# Substitutions in an antibody Fv against the exodeoxyribonuclease 7 small subunit

The surface covered by this antibody Fv was a helical face of the exodeoxyribonuclease 7 small subunit from Pseudomonadota. It offered a tyrosine among aliphatic and small side chains, along with several lysines and acidic residues.

Target sequence: MSADVKAMSFEDALRELEQVVGKLERGEVPLDDSIALYERGAKLKKRCEAKLKEAEEKVAKLTLDGDGQPTGTEPLDG

Starting Fv: VH: QVQLVESGGGVVQPGRSLRLSCAASGFRFSYYDMHWVRQAPGKGLEWVAVIFILVNFTYYADSVKGRFTISRDNSKNTLYLQMNSLRAEDTAVYYCARLQELEDDVDWSLGIWGQGTMVTVSS VL: DIQMTQSPSTLSASVGDRVTITCRASQSISSRLAWYQQKPGKAPKLLIYKASNLQSGVPLRFSGSGSGTEFTLTISSLQPDDFATYYCQQARFLPTFGQGTKVEIK

A model of the two together, with the target as the first chain:
Amino acid sequence: MSADVKAMSFEDALRELEQVVGKLERGEVPLDDSIALYERGAKLKKRCEAKLKEAEEKVAKLTLDGDGQPTGTEPLDG
Amino acid sequence: QVQLVESGGGVVQPGRSLRLSCAASGFRFSYYDMHWVRQAPGKGLEWVAVIFILVNFTYYADSVKGRFTISRDNSKNTLYLQMNSLRAEDTAVYYCARLQELEDDVDWSLGIWGQGTMVTVSS
Amino acid sequence: DIQMTQSPSTLSASVGDRVTITCRASQSISSRLAWYQQKPGKAPKLLIYKASNLQSGVPLRFSGSGSGTEFTLTISSLQPDDFATYYCQQARFLPTFGQGTKVEIK
């Protein structure tokens, strides 16, 4: 059984997300399993997004300390 | 804040084409599946199409398959519906819609809707 | 396709009435059902998701129940703002909507 998504690192979540997308695109699973698989993929995507948001917040804190205002930094790639 | 705004509706003759646009703002557009839903005057809601982001798939209602094409431009935060070979029964208000956002859960209900754009197909 | 059938199609009621609308799916959708409210000239508004979960900002007089193939939307004490058309939607796969229930003033 796969690990709880909330506990996954960005790298593990991204790796499983790629596997899930691969399974869905190959069309190798029955409909009910495909729906469950898409839902798992959506949760993995949310996990990846959460980790990216954490990285964005860290970058914003570094630039904010320089002048006390956000500098409008762009999100870091994950 | 989170907003969807449709445009491109109008009055056209049968057999002609229209392209609808849906401008998204207030969220990361490229992260979400997007839907079109229509409603003929005085009638109920009819789902039209979806474009998925996790897989490179699009799906259409049987009533529009082969005539309509859903697409998106993530650099412009815009969803499109290309409507070809229009028929009188395509007359409707067209809404774009996005799934609602839940913390720590996934739900396939349509929580965010635009205000709609009217398409009238008549001679 | 999963067909969604609502009943009644039209319902006349007075302020203060308890209103119940039913929705039947042609096959089991577990609890994957949403309810929407729509007023003339406006977009639908999500009221209930996953059969029984109230969307943020929706009054507590609205509630949903059911699973499998049979679902209900209940308004415990109808208010003037509740005269509208209500739609159910299966959210298991490609959406399909019920035909709608118009709630009118008696």

The structures were all modeled, so read every effect on binding as a prediction, not a measurement. Numbering is sequential along each chain, and binder residues are marked heavy or light.

At the start, heavy D33, F52, L54 and W108 surrounded target Y38. Salt bridges joined heavy E101 to target K46, heavy D104 to target K6, light R32 to target E39 and light R92 to target D32. Light F93 covered target L31 and I35. This Fv was the first working design, meaning the best so far, against which each variant was compared.

## 1. Heavy W108F

Predicted affinity fell with heavy W108F in CDR-H3. The tryptophan had rested against target Y38 and E39 and hydrogen-bonded to the latter. Phenylalanine is smaller and has no side-chain donor, which may explain the loss, although the variant could not be placed reliably on the target.

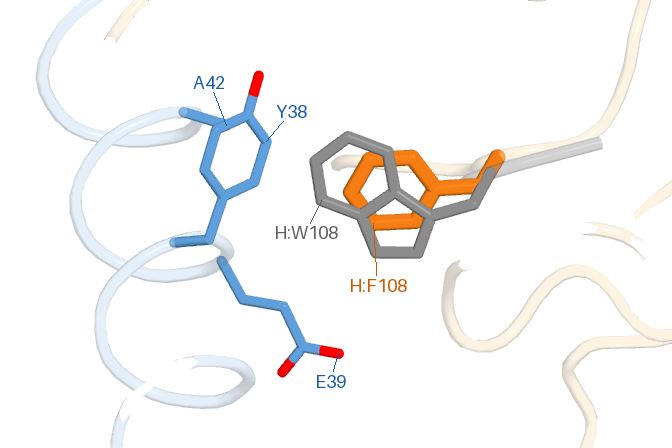
Heavy W108F beside target Y38, E39 and A42, with the old side chain gray, the new one orange and target residues blue. These views use one predicted model apiece and draw its polar contacts as dashes; only those that persist from model to model count as bonds in the text.

## 2. Heavy V55Y

Heavy V55Y in CDR-H2 was computed to be unfavorable. Valine had sat against target L24 and E25, and no dependable binding arrangement emerged with tyrosine. A long aromatic side chain may not have fitted where the compact valine lay.

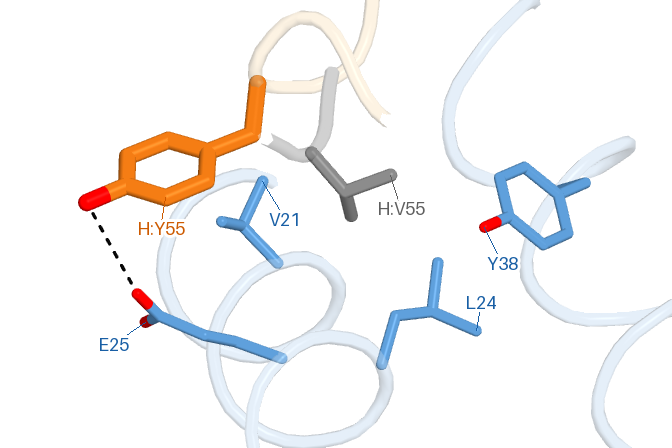
Heavy V55Y with target V21, L24, E25 and Y38.

## 3. Light R92K

Light R92K in CDR-L3 left predicted affinity about level and was not kept. Arginine had formed a salt bridge with target D32, whereas lysine only grazed target I35, so keeping the charge did not keep the pairing. The bridge from heavy D104 to target K6 also disappeared. New contacts from heavy L54 to target L17 and V21 may have compensated.

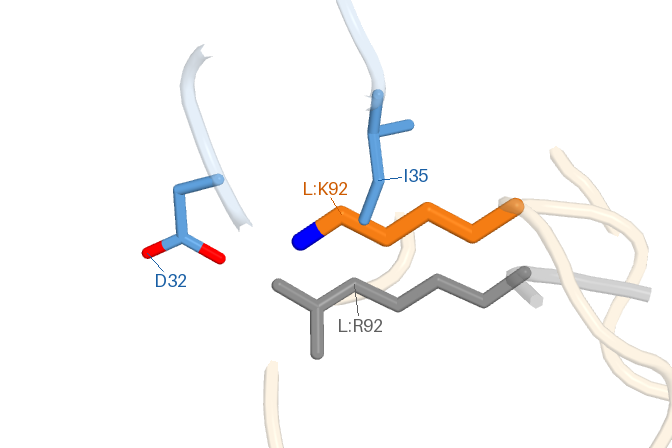
Light R92K near target D32 and I35.

## 4. Heavy D33A + D104L + W108Y

With heavy D33A + D104L + W108Y, predicted affinity decreased sharply. In CDR-H1, heavy D33 had hydrogen-bonded to target Y38. In CDR-H3, heavy D104 had paired with target K6, and heavy W108 had hydrogen-bonded to target E39. Alanine and leucine cannot replace those carboxylates, and tyrosine positions its donor differently from tryptophan. The new complex was uncertain, and no single substitution could be blamed.

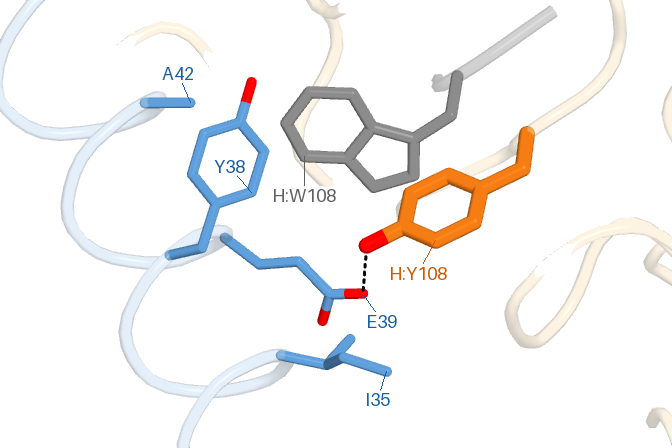
Heavy W108Y with target I35, Y38, E39 and A42.

## 5. Heavy V106I

Heavy V106I in CDR-H3 was predicted to be harmless, with no gain to carry forward. Both side chains lay against target A42 and K43. Isoleucine preserves valine's branched, nonpolar character, and the site apparently accepted the extra carbon without rewarding it.

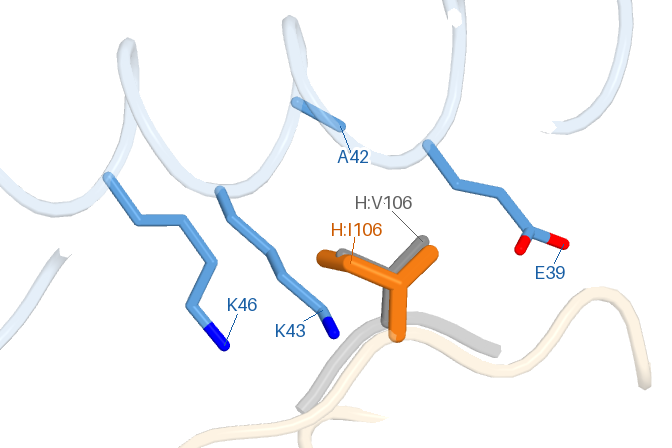
Heavy V106I beside target E39, A42, K43 and K46.

## 6. Heavy I53L + V55L + D105S

The combination heavy I53L + V55L + D105S was computed to be strongly unfavorable. Heavy I53 had contacted target K45, heavy V55 had met target L24 and E25, and heavy D105 had only brushed target K46. Both leucines move a branch point away from the backbone, which might have disturbed CDR-H2, but the serine could also have altered CDR-H3. No trustworthy model was available to distinguish these possibilities.

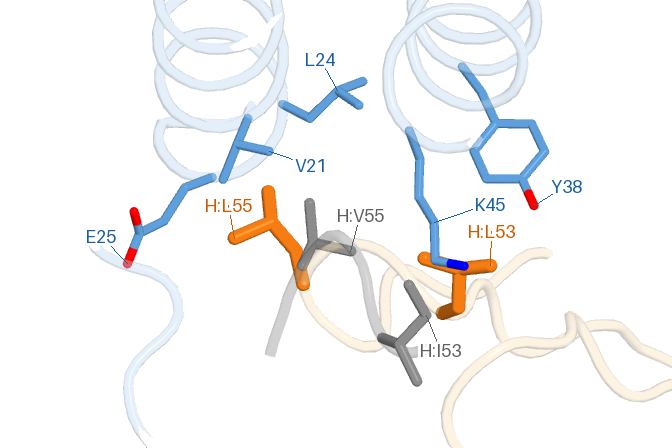
Heavy I53L and V55L with target V21, L24, E25, Y38 and K45.

## 7. Heavy F57Y

Predicted affinity hardly moved with heavy F57Y in CDR-H2. Phenylalanine had leaned on target E25, while tyrosine hydrogen-bonded to the backbone of target L24 and E25. Such bonds may only repay the cost of removing water from the polar groups. The working design kept phenylalanine.

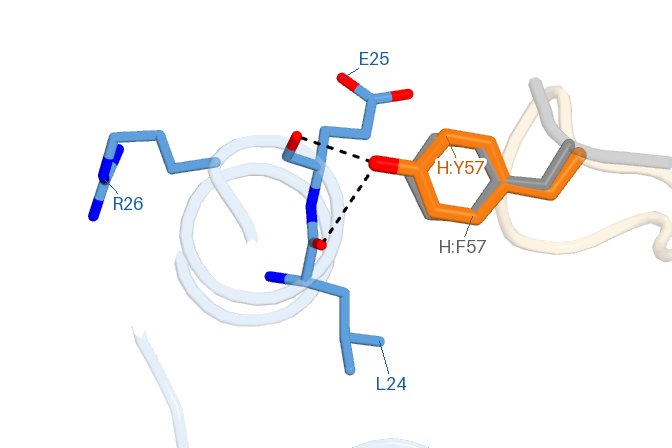
Heavy F57Y next to target L24, E25 and R26.

## 8. Heavy W108H

Heavy W108H was predicted to be harmful. Histidine can donate a hydrogen bond, but its smaller ring probably could not reproduce tryptophan's reach across target Y38 and E39. Its own contacts could not be established.

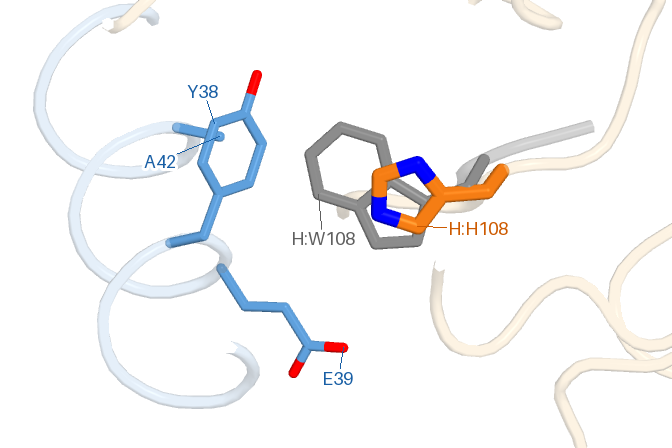
Heavy W108H with target Y38, E39 and A42.

## 9. Heavy Y31P

In CDR-H1, heavy Y31P was computed to be roughly neutral and was not adopted. Tyrosine had contacted target E49 and made a backbone hydrogen bond with target K45, while proline only skimmed both. Those interactions apparently mattered little, or a new contact between heavy L54 and target V21 offset their loss.

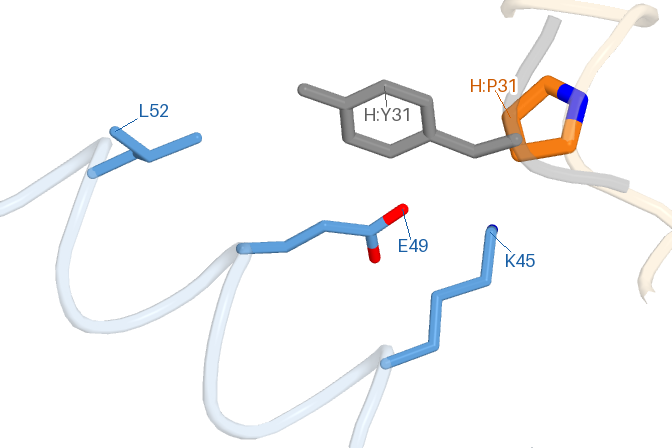
Heavy Y31P near target K45, E49 and L52.

## 10. Heavy W108K

Predicted affinity fell steeply with heavy W108K. Lysine could in principle pair with target E39, but the variant found no convincing placement. Together with the other replacements here, this suggested that a broad ring against target Y38 was worth more than a complementary charge.

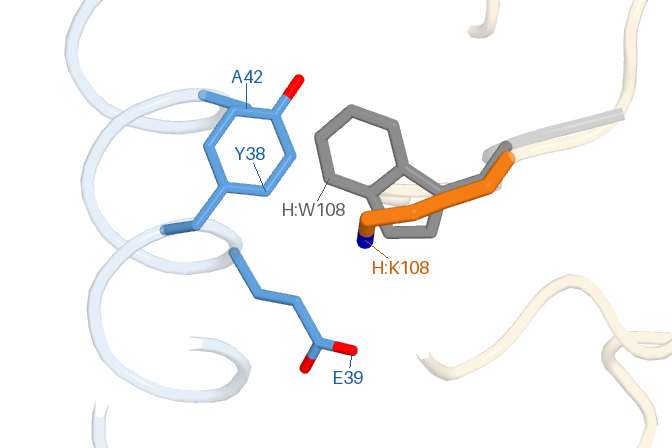
Heavy W108K beside target Y38, E39 and A42.

## 11. Heavy F52R + L54I + V106N

Heavy F52R + L54I + V106N was predicted to be very harmful. Heavy F52 had touched target Y38, heavy L54 had spanned target Y38, G41, A42 and K45, and heavy V106 had covered target A42 and K43. Bringing a charge and an amide into this packing may have been costly, but the variant's geometry was unresolved and the effects could not be separated.

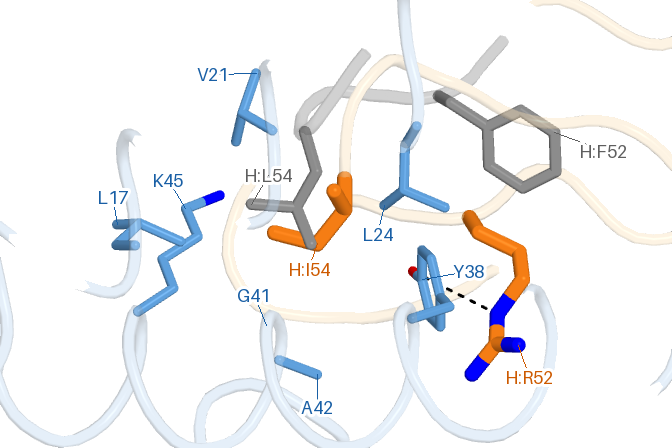
Heavy F52R and L54I with target L17, V21, L24, Y38, G41, A42 and K45.

## 12. Heavy F52G

Heavy F52G made little difference to predicted affinity, so the starting Fv remained the working design. Glycine gave up nearly all of the ring's contact with target Y38. Heavy F57 now met that tyrosine, heavy I53 reached target A42 and heavy Y59 reached target L31, suggesting that neighbors made up for the missing side chain.

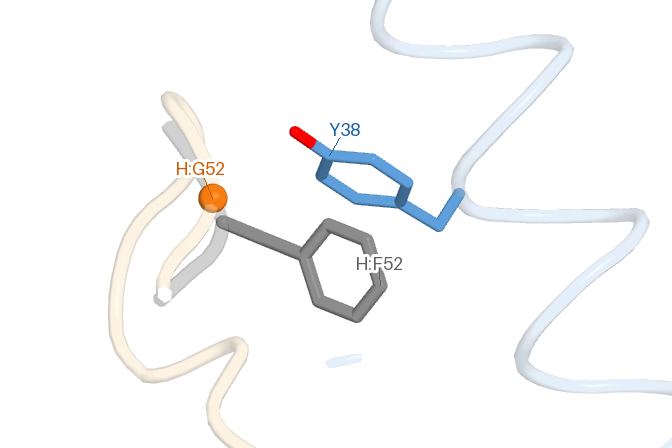
Heavy F52G at target Y38, with the old binder overlaid on the new pose.

## 13. Heavy F52W + I53S + V106I

With heavy F52W + I53S + V106I, predicted affinity rose, and this variant became the working design. Where phenylalanine had contacted only target Y38, tryptophan spread across target L17, V21, Y38, G41 and K45. Glycine leaves a hollow on a helix, which may have suited the broad indole. Heavy position 53 traded packing against target K45 for a serine hydrogen bond to target E49, while heavy I106 stayed on target A42 and K43.

The binder also shifted. Heavy D33 exchanged its hydrogen bond to target Y38 for a salt bridge with target K45, coming close to the like-charged target E49. Heavy L54 left target Y38 and reached target L14. Since heavy V106I alone had been neutral, the CDR-H2 pair seemed the likelier source of the gain, though neither was tested alone.

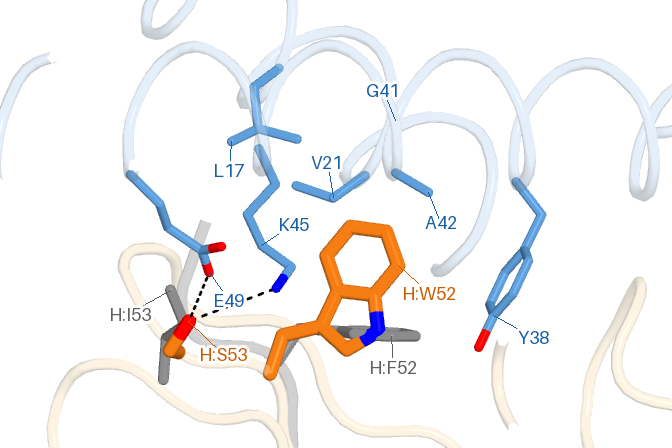
Heavy F52W and I53S with target L17, V21, Y38, G41, A42, K45 and E49, the old binder overlaid on the new pose.

## 14. Heavy W52F + V55W + T58R

Predicted affinity decreased greatly with heavy W52F + V55W + T58R, all in CDR-H2. Heavy W52 and V55 had shared target L17 and V21, and heavy T58 had made a backbone hydrogen bond with target E25. Shrinking one side chain while enlarging the others plausibly spoiled this fit, but the model was too uncertain to show how.

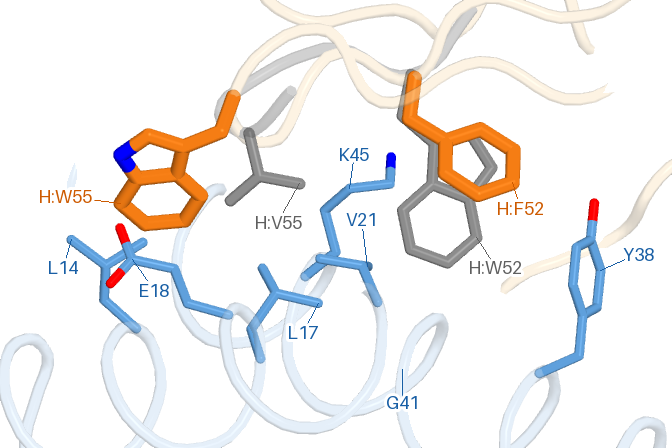
Heavy W52F and V55W, overlaid on the earlier pose, with target L14, L17, E18, V21, Y38, G41 and K45.

## 15. Heavy S30K

Heavy S30K in CDR-H1 was predicted to be helpful and joined the working design. Serine had made no consistent contact, whereas lysine just reached target E56. Heavy D33 also ceased to crowd target E49, and heavy L54 lost touch with target L14. Better charge complementarity was a plausible cause, although the faint direct contact explained little by itself.

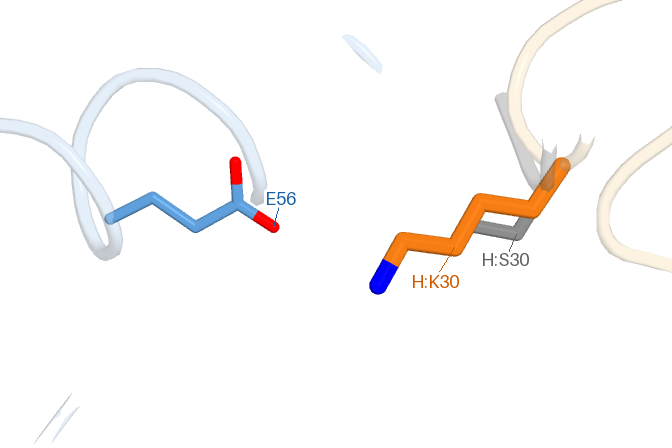
Heavy S30K near target E56.

## 16. Heavy W108F

On this background, heavy W108F increased predicted affinity and was kept. Tryptophan had contacted target Y38, E39 and A42, and phenylalanine retained target Y38 and A42. Light R92 lost a salt bridge that it had by then formed with target E39. These losses did not explain the gain. However, unlike in variant 1, the tryptophan had no hydrogen bond to target E39 left to lose, which may be why the same substitution fared differently.

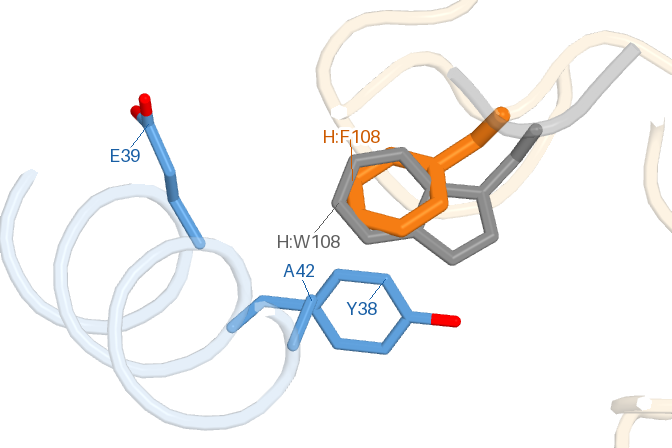
Heavy W108F with target Y38, E39 and A42.

## 17. Heavy L54F

Heavy L54F in CDR-H2 was computed to be unfavorable, so leucine stayed. It had rested on target K45 and C48, and phenylalanine kept both while adding target E49 and L52. The wider contact did not account for the result, though the rigid ring may have introduced strain.

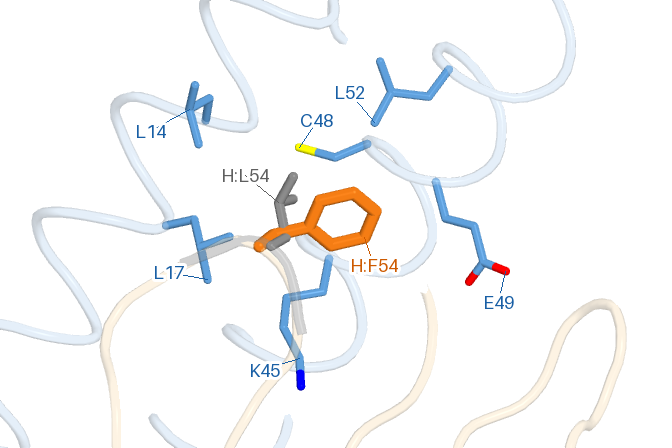
Heavy L54F among target L14, L17, K45, C48, E49 and L52.

## 18. Light R92V

Predicted affinity held about steady with light R92V, which was not retained. Arginine had lain against target I35, while valine made only glancing contact with target I35 and Y38. Changes elsewhere may have balanced out: heavy W52 gained target L24, for example, while heavy S53 lost a hydrogen bond to target K45.

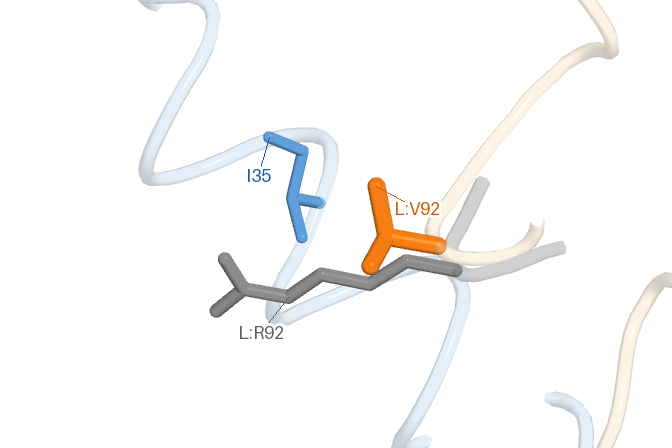
Light R92V beside target I35.

## The resulting design and the target's preferences

The best design carried heavy S30K + F52W + I53S + V106I + W108F, and its predicted affinity was far above that of the starting Fv.

Final Fv: VH: QVQLVESGGGVVQPGRSLRLSCAASGFRFKYYDMHWVRQAPGKGLEWVAVIWSLVNFTYYADSVKGRFTISRDNSKNTLYLQMNSLRAEDTAVYYCARLQELEDDIDFSLGIWGQGTMVTVSS VL: DIQMTQSPSTLSASVGDRVTITCRASQSISSRLAWYQQKPGKAPKLLIYKASNLQSGVPLRFSGSGSGTEFTLTISSLQPDDFATYYCQQARFLPTFGQGTKVEIK

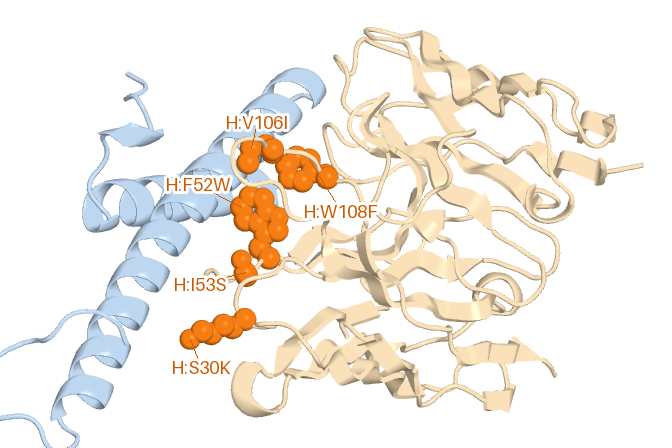
The whole final complex, with the target pale blue, the binder pale orange and side chains that differ from the start as orange spheres.

The predictions favored an aromatic core around target Y38. In the confidently modeled final interface, heavy W52 hydrogen-bonded to it and covered target L17, V21 and G41, while heavy F57, heavy F108, light F93 and light L94 also enclosed the tyrosine. Aliphatic side chains suited heavy positions 54, 55 and 106.

Around that core, the models favored matched polar partners. Heavy D33 paired with target K45, and the small hydroxyl side chain of heavy S53 bonded to target K45 and E49. Light R32 met target E39, and in the final model heavy R28 and K30 both formed salt bridges with target E56. Light position 92 was tolerant, as was heavy position 31 in the starting pose.

The predictions argued against tyrosine at heavy 55 and histidine or lysine at heavy 108 in the starting pose, and against phenylalanine at heavy 54 in the later one. At heavy 108 they favored a hydrophobic ring sized to its setting: tryptophan while it could hydrogen-bond to target E39, and phenylalanine after the binder had shifted.